The target is the ribosomal silencing factor RsfS from Bacteroidales: MDIAKKELETIAMAMLDKRAKNVISLDLRKIGTAIADYFVICNADSTTNVAAICDNIEKEMEEKCGRSVVRMQGKENAFWVIMDYADIVIHIFQTQYREFYRLEDLWADAVKTDYKDDEPDGE

The starting binder is a nanobody (VHH): QLQLVESGGGLVQAGGSMRLSCAASGSISGAIMGWHRQAPGKQRELVAAIIGDGIFYDDSVKGRFTISRDNTKNTVYLQMNSLKVEDTAVYYCARIRYRDVTFDEYWGQGTQVTVSS

Co-folded model of the target and the binder:
């Protein structure tokens, strides 16, 4: 079926499992760039939790999708981690960096999907 | 390649002021320039950042610290007023510039700020 949808959901669930906040994906395919097909973005309040989210994504992508990260950057300090899977690029921010940088505003025309837990909670 | 050199740290009494400088060996235009600090036994934390006209301050320093920059000198400053003992830390300058699916990330070696009571 749609392999990208399965992979995006795997990433988003791995993020939510470690209590990531503001989990979204951006579909970039219609913007006319060749940098990636999708971004997946989240944040966490501590750099320790940012690193934990990164570890869980690696684990779940290996186990459920058979994919290994191509390149990873920023994990040592964990204020902003990029996990590059070529067609999917994952951004994990410490919360204050996300609020300051506002990466998704650079891609405001992308199709955005929000991911939430199954818990009864409003948007 | 690109280097960041902090200066201006030292010993200061509580209530005092100090100005940190971060000189870059290349352009800082278009980059996030930030000051981070790390106190003993704590994780490194973002203190202040600047990109274009955008400025961020952590709540613990808002109203006391001012970040500024001089693009012609490739230098970023942190003016620290009304210093408190809890401001004691090693202060690091960082330059981050987003490029496609990566970013360039450079850190200085740090400068010690010690606030005595």
């Amino acid at each position: 079926m749609d392999i990208a949808k399965k992979e995006l959901e795997t990433i988003a669930m791995a993020m939510l499992d470690k209590r990531a906040k503001n989990v979204i994906s951006l579909d970039l395919r219609k913007i006319g760039t060749a940098i990636a097909d999708y971004f997946v973005i989240c944040n966490a309040d501590s750099t320790t939790n940012v690193a934990a989210i990164c570890d869980n994504i690696e684990k779940e992508m290996e186990e459920k999708c058979g994919r290994s990260v191509v390149r990873m950057q920023g994990k040592e300090n964990a204020f902003w981690v990029i996990m590059d899977y070529a067609d999917i690029v994952i951004h994990i921010f410490q919360t204050q960096y996300r609020e300051f940088y506002r990466l998704e505003d650079l891609w405001a025309d992308a199709v955005k999907t929000d991911y939430k837990d199954d818990e009864p909670d409003g948007e | 390649q690109l280097q960041l050199v902090e200066s201006g740290g030292g010993l200061v009494q509580a209530g005092g002021s100090m100005r940190l400088s971060c000189a870059a060996s290349g352009s800082i235009s278009g980059a996030i320039m930030g000051w981070h600090r790390q106190a003993p036994g704590k994780q490194r934390e973002l203190v202040a950042a600047i990109i274009g006209d955008g400025i961020f301050y952590d709540d613990s320093v808002k109203g006391r610290f001012t970040i500024s920059r001089d693009n012609t000198k490739n230098t970023v400053y942190l003016q620290m007023n009304s210093l408190k003992v809890e401001d004691t830390a090693v202060y690091y300058c960082a330059r981050i510039r987003y490029r496609d699916v990566t970013f360039d990330e450079y850190w200085g070696q740090g400068t010690q700020v010690t606030v005595s009571s």

The site on RsfS spans strands, helices and loops. The strands supply hydrophobic side chains such as Phe39, Trp80 and Ile82, along with the polar Arg71, Gln73 and His91. Helical residues include Gln96 and the aromatic Tyr97, Phe100 and Tyr101, while loops add Ile35, Asn77 and Phe79. Numbering runs sequentially along each chain, without an antibody scheme.

All structures and outcomes here are computed rather than measured, with each change in binding reflecting how a structure prediction model rates that variant's interface. The starting nanobody, which the model cannot place on RsfS with confidence, is the first running best.

Trial 1 puts leucine in place of Phe56 in the binder's CDR2, and the variant ranks about level with the start. Leu56 lies against target Gln96 and Phe100, but the start offers no reliable contacts for comparison. The tie suggests that an aliphatic side chain serves about as well as a ring here. The mutation is not kept.

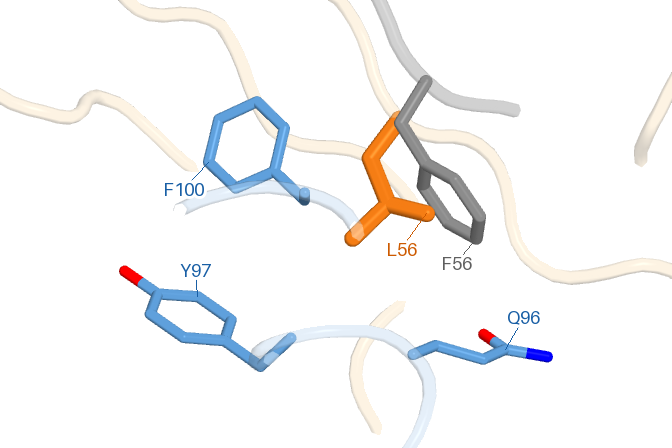
Leucine in place of Phe56, with the old side chain gray, the new one orange, and target Gln96, Tyr97 and Phe100 blue. Here and below, any dashes link polar atoms that lie close in one sampled model; some don't hold up in repeat predictions, and the text doesn't count them.

Trial 2, arginine in place of Asp100 in CDR3, is predicted to diminish binding. The mutation reverses a charge and lengthens the side chain. Neither version has a dependable pose, so the loss cannot be traced to a contact, and Asp100 stays.

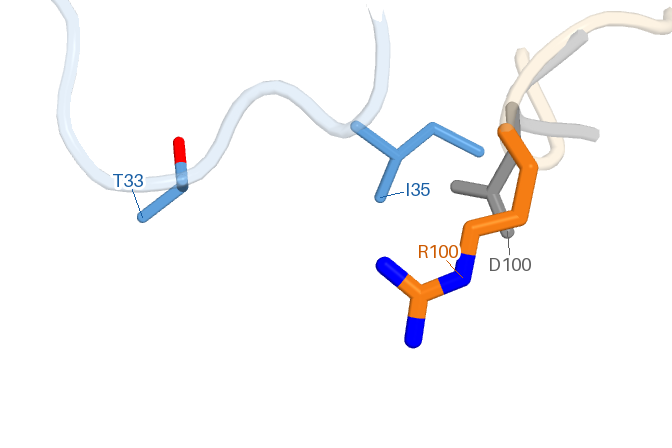
Arginine in place of Asp100, shown with target Thr33 and Ile35.

With leucine in place of Gly54 in CDR2, trial 3 ranks lower than the start. The binder's placement remains uncertain. Glycine allows backbone angles that other residues adopt poorly, and the loop may depend on that freedom.

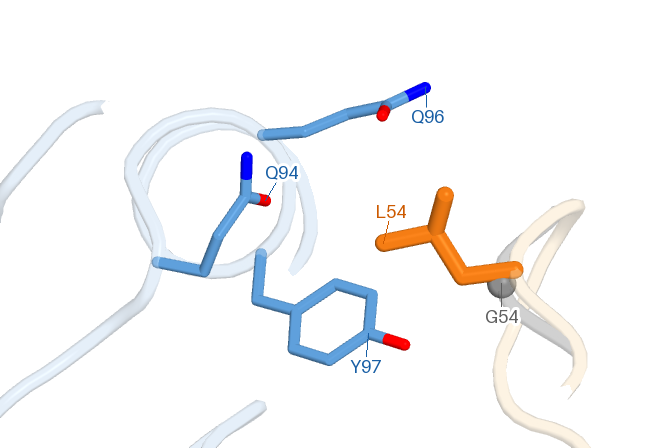
Leucine in place of Gly54, with the old binder laid onto the new pose and target Gln94, Gln96 and Tyr97 drawn.

Trial 4 tests aspartate in place of Phe56, and predicted binding falls. This variant has no trustworthy pose to inspect. Since leucine is tolerated at the same position, a reasonable inference is that it prefers a hydrophobic side chain to a short, charged one.

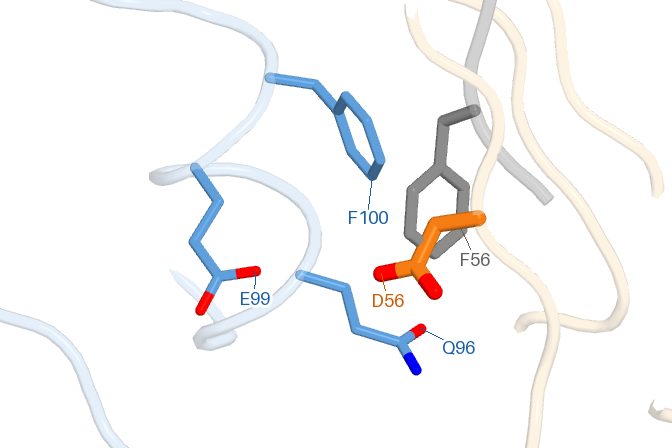
Aspartate in place of Phe56, shown with target Gln96, Glu99 and Phe100.

In trial 5, leucine in place of Ile32 in CDR1 lowers the ranking. The two side chains have the same size and differ in where they branch, so shape may matter, though there are no reliable contacts to confirm it. Ile32 remains.

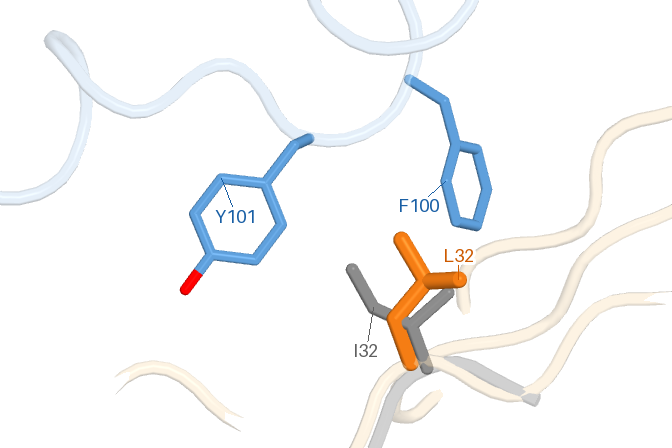
Leucine in place of Ile32, shown with target Phe100 and Tyr101.

Trial 6 puts tryptophan in place of Gly54 and is predicted to diminish binding. Again the model cannot settle on a placement. Both an aliphatic and an aromatic replacement rank below glycine, which fits a need for flexibility or a lack of room.

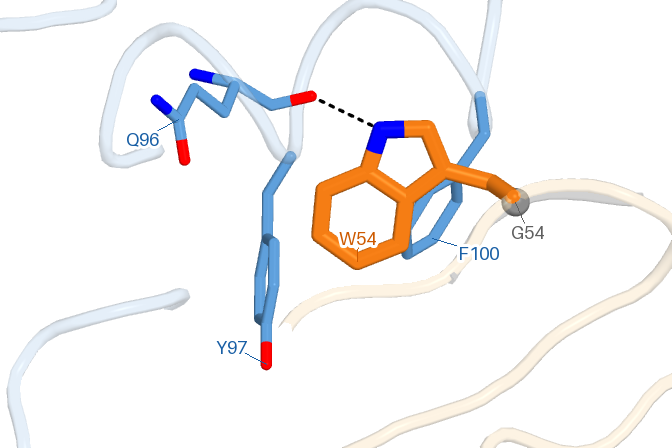
Tryptophan in place of Gly54, with the old binder laid onto the new pose and target Gln96, Tyr97 and Phe100 drawn.

Tryptophan in place of Ala49 in CDR2, trial 7, ranks lower. Exchanging a methyl group for a double ring could crowd its neighbours, but the pose is too uncertain to show this. The start is still the running best.

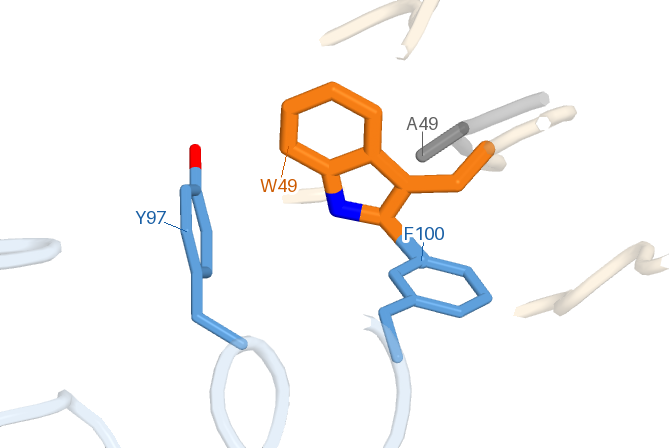
Tryptophan in place of Ala49, shown with target Tyr97 and Phe100.

Trial 8 puts arginine in place of Thr102 in CDR3 and is predicted to boost binding. The binder now has a credible pose, in which Arg102 only grazes target Gln73 and Ile82. Such light contact does not explain the gain, and the effect may be indirect, perhaps through the shape of the loop. This variant becomes the running best.

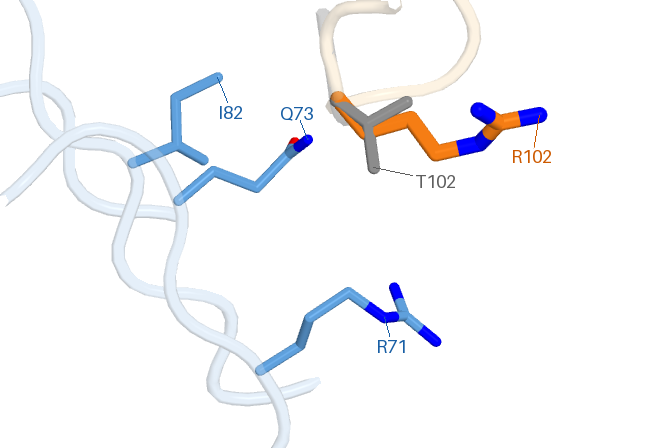
Arginine in place of Thr102, shown with target Arg71, Gln73 and Ile82.

With proline in place of Ile51 in CDR2, trial 9 ranks far lower than the running best. Ile51 rests against target Phe100 and Tyr101, whereas the proline variant can no longer be placed reliably. Proline restricts the backbone and lacks an amide hydrogen, so it probably distorts the segment that faces these rings. The mutation is dropped.

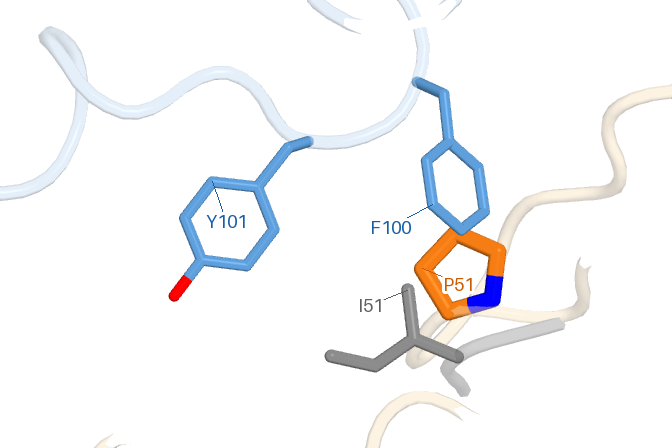
Proline in place of Ile51, with the variant laid onto the earlier design's pose and target Phe100 and Tyr101 drawn.

Trial 10, tyrosine in place of Ile51, ranks higher. The tyrosine meets the same two target residues as the isoleucine, Phe100 and Tyr101. With the partners unchanged, the likely advantage is fit, since a broad, flat ring can offer aromatic neighbours more surface than a branched aliphatic chain can. Tyr51 joins Arg102 in the running best.

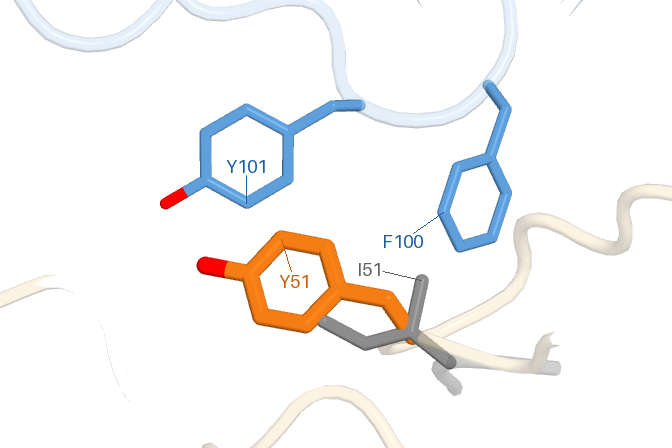
Tyrosine in place of Ile51, shown with target Phe100 and Tyr101.

In trial 11, leucine in place of Tyr98 in CDR3 is predicted to diminish binding sharply. Tyr98 lies against target Trp80, Ile82 and His91 on the strands and Leu103 in a helix, bridging two parts of the site. With leucine, the model loses confidence in the pose. The smaller side chain probably cannot span this surface, and Tyr98 is retained.

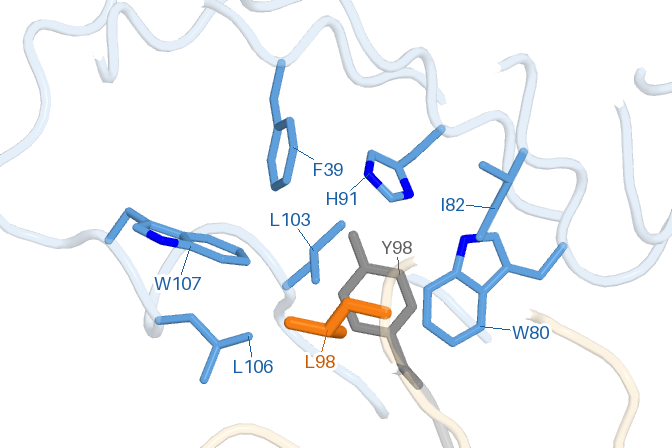
Leucine in place of Tyr98, among target residues including Phe39, Trp80, Ile82, His91 and Leu103.

Trial 12 repeats leucine in place of Phe56, now on the running best, and the ranking is essentially unchanged. Phe56 touches target Phe79, Gln96, Tyr97 and Phe100. Leucine keeps the three helical partners and gives up Phe79, which suggests that this one contact adds little. Phe56 stays.

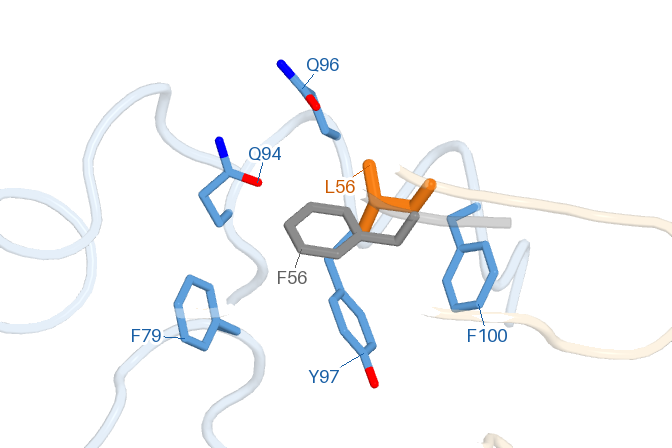
Leucine in place of Phe56, shown with target Phe79, Gln94, Gln96, Tyr97 and Phe100.

Valine in place of Ile50 in CDR2, trial 13, leaves predicted binding about the same. Either residue only brushes target Phe100, so shortening the side chain by one carbon plausibly takes little from the interface. The running best keeps Ile50.

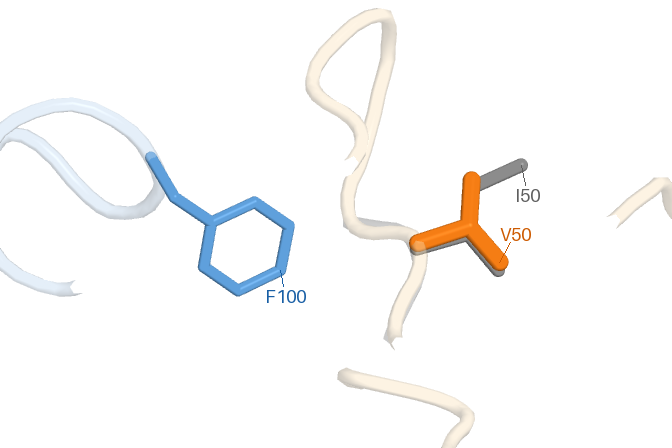
Valine in place of Ile50, shown with target Phe100.

Trial 14 puts leucine in place of Phe103 in CDR3, and the variant ranks far higher. Both residues make a backbone hydrogen bond to target Gln73 and sit against target Gln73, Trp80 and Ile82. The differences appear in the binder's framework. His36 gains a hydrogen bond to target Tyr97, Gln43 gains one to target Thr48, and Arg44 comes against target Phe79 as binder Leu46 loses contact with it. One reading is that the smaller leucine fits the strand surface more easily and lets the body of the nanobody settle into a better position. Leu103 is carried forward.

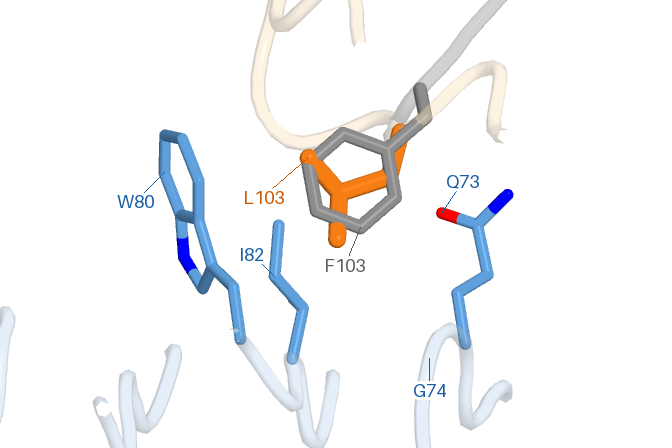
Leucine in place of Phe103, shown with target Gln73, Gly74, Trp80 and Ile82.

With tyrosine in place of Arg102, trial 15 roughly ties with the running best. In the current pose, Arg102 lies against target Arg71, bringing two positive charges close together. Tyrosine keeps the contact and removes the charge pairing, with no clear benefit. Given that arginine outranks threonine earlier, size may matter more than charge here. Arg102 remains.

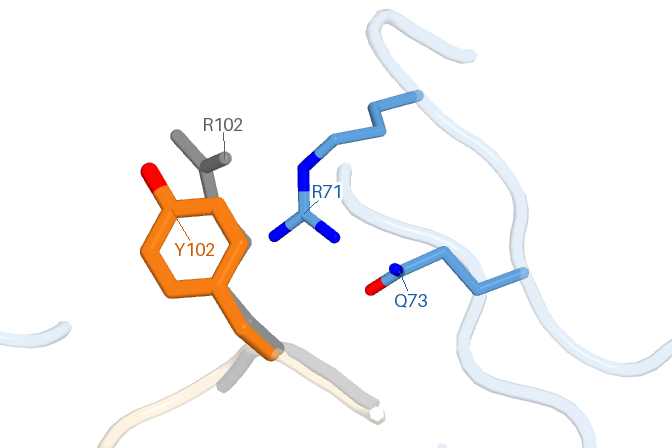
Tyrosine in place of Arg102, shown with target Arg71 and Gln73.

Trial 16, tryptophan in place of Ile32, is predicted to diminish binding. Ile32 touches target Tyr101, while the tryptophan meets target Tyr97 and Phe100 instead. Elsewhere, binder His36 gains packing against target Tyr97, and binder Ile96 against target Trp80, so added contacts do not guarantee a higher rank. As leucine also ranks lower at this position, the compact, beta-branched shape of isoleucine seems to suit it, and Ile32 is kept.

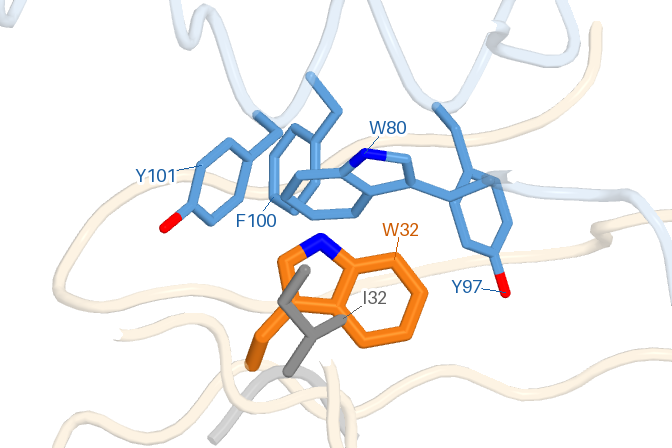
Tryptophan in place of Ile32, shown with target Trp80, Tyr97, Phe100 and Tyr101.

In trial 17, phenylalanine in place of Tyr98 ranks lower. The ring still meets target Trp80, Ile82, His91 and Leu103, but trades target Tyr101 for Phe39. Binder Ile96 picks up target Trp80, and binder Asp100 loses target Ile35. The drop is milder than with leucine, suggesting that the ring does much of the work. The hydroxyl has no identified hydrogen bond to the target, but it may add reach or help orient the ring. Tyr98 stays.

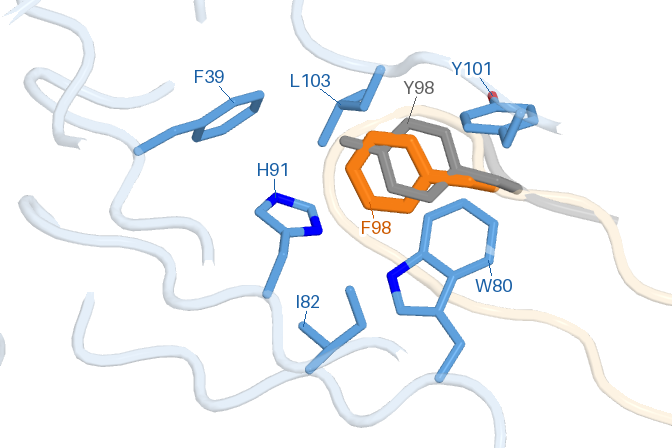
Phenylalanine in place of Tyr98, shown with target Phe39, Trp80, Ile82, His91, Tyr101 and Leu103.

The best design overall comes from trial 14, with tyrosine in place of Ile51, arginine in place of Thr102 and leucine in place of Phe103. It ranks far higher than the start, and its interface is predicted with confidence.

Its sequence is: QLQLVESGGGLVQAGGSMRLSCAASGSISGAIMGWHRQAPGKQRELVAAIYGDGIFYDDSVKGRFTISRDNTKNTVYLQMNSLKVEDTAVYYCARIRYRDVRLDEYWGQGTQVTVSS

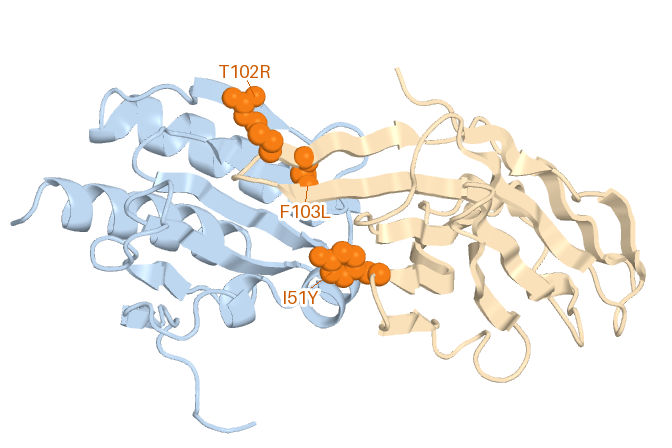
The whole final complex, with RsfS pale blue, the nanobody pale orange and the side chains that differ from the start as orange spheres.

The predictions favor a binder that covers both the hydrophobic strands and the aromatic helical residues of RsfS. On the strands, CDR3 carries the interface. It does best with tyrosine at 98, reaching from target Trp80 to Tyr101, and leucine at 103, against target Trp80 and Ile82 with its backbone hydrogen-bonded to Gln73. Position 102 accepts a large side chain, either arginine or tyrosine. Binder Val101, which is untested, covers target Ile35, Phe39 and Val89.

Around target Phe100 and Tyr101, the favored binder residues are tyrosine at 51, isoleucine at 32, a small alanine at 49, and a hydrophobic phenylalanine or leucine at 56. The framework extends the modelled interface through hydrogen bonds from His36 and Gln43 and packing around target Phe79.

The predictions argue against proline at binder position 51, aspartate at 56, arginine at 100, and the loss of either ring or hydroxyl at 98. They also disfavor the bulkier residues tried at 32, 49 and 54, and at 103 the smaller leucine is expected to bind much better than phenylalanine.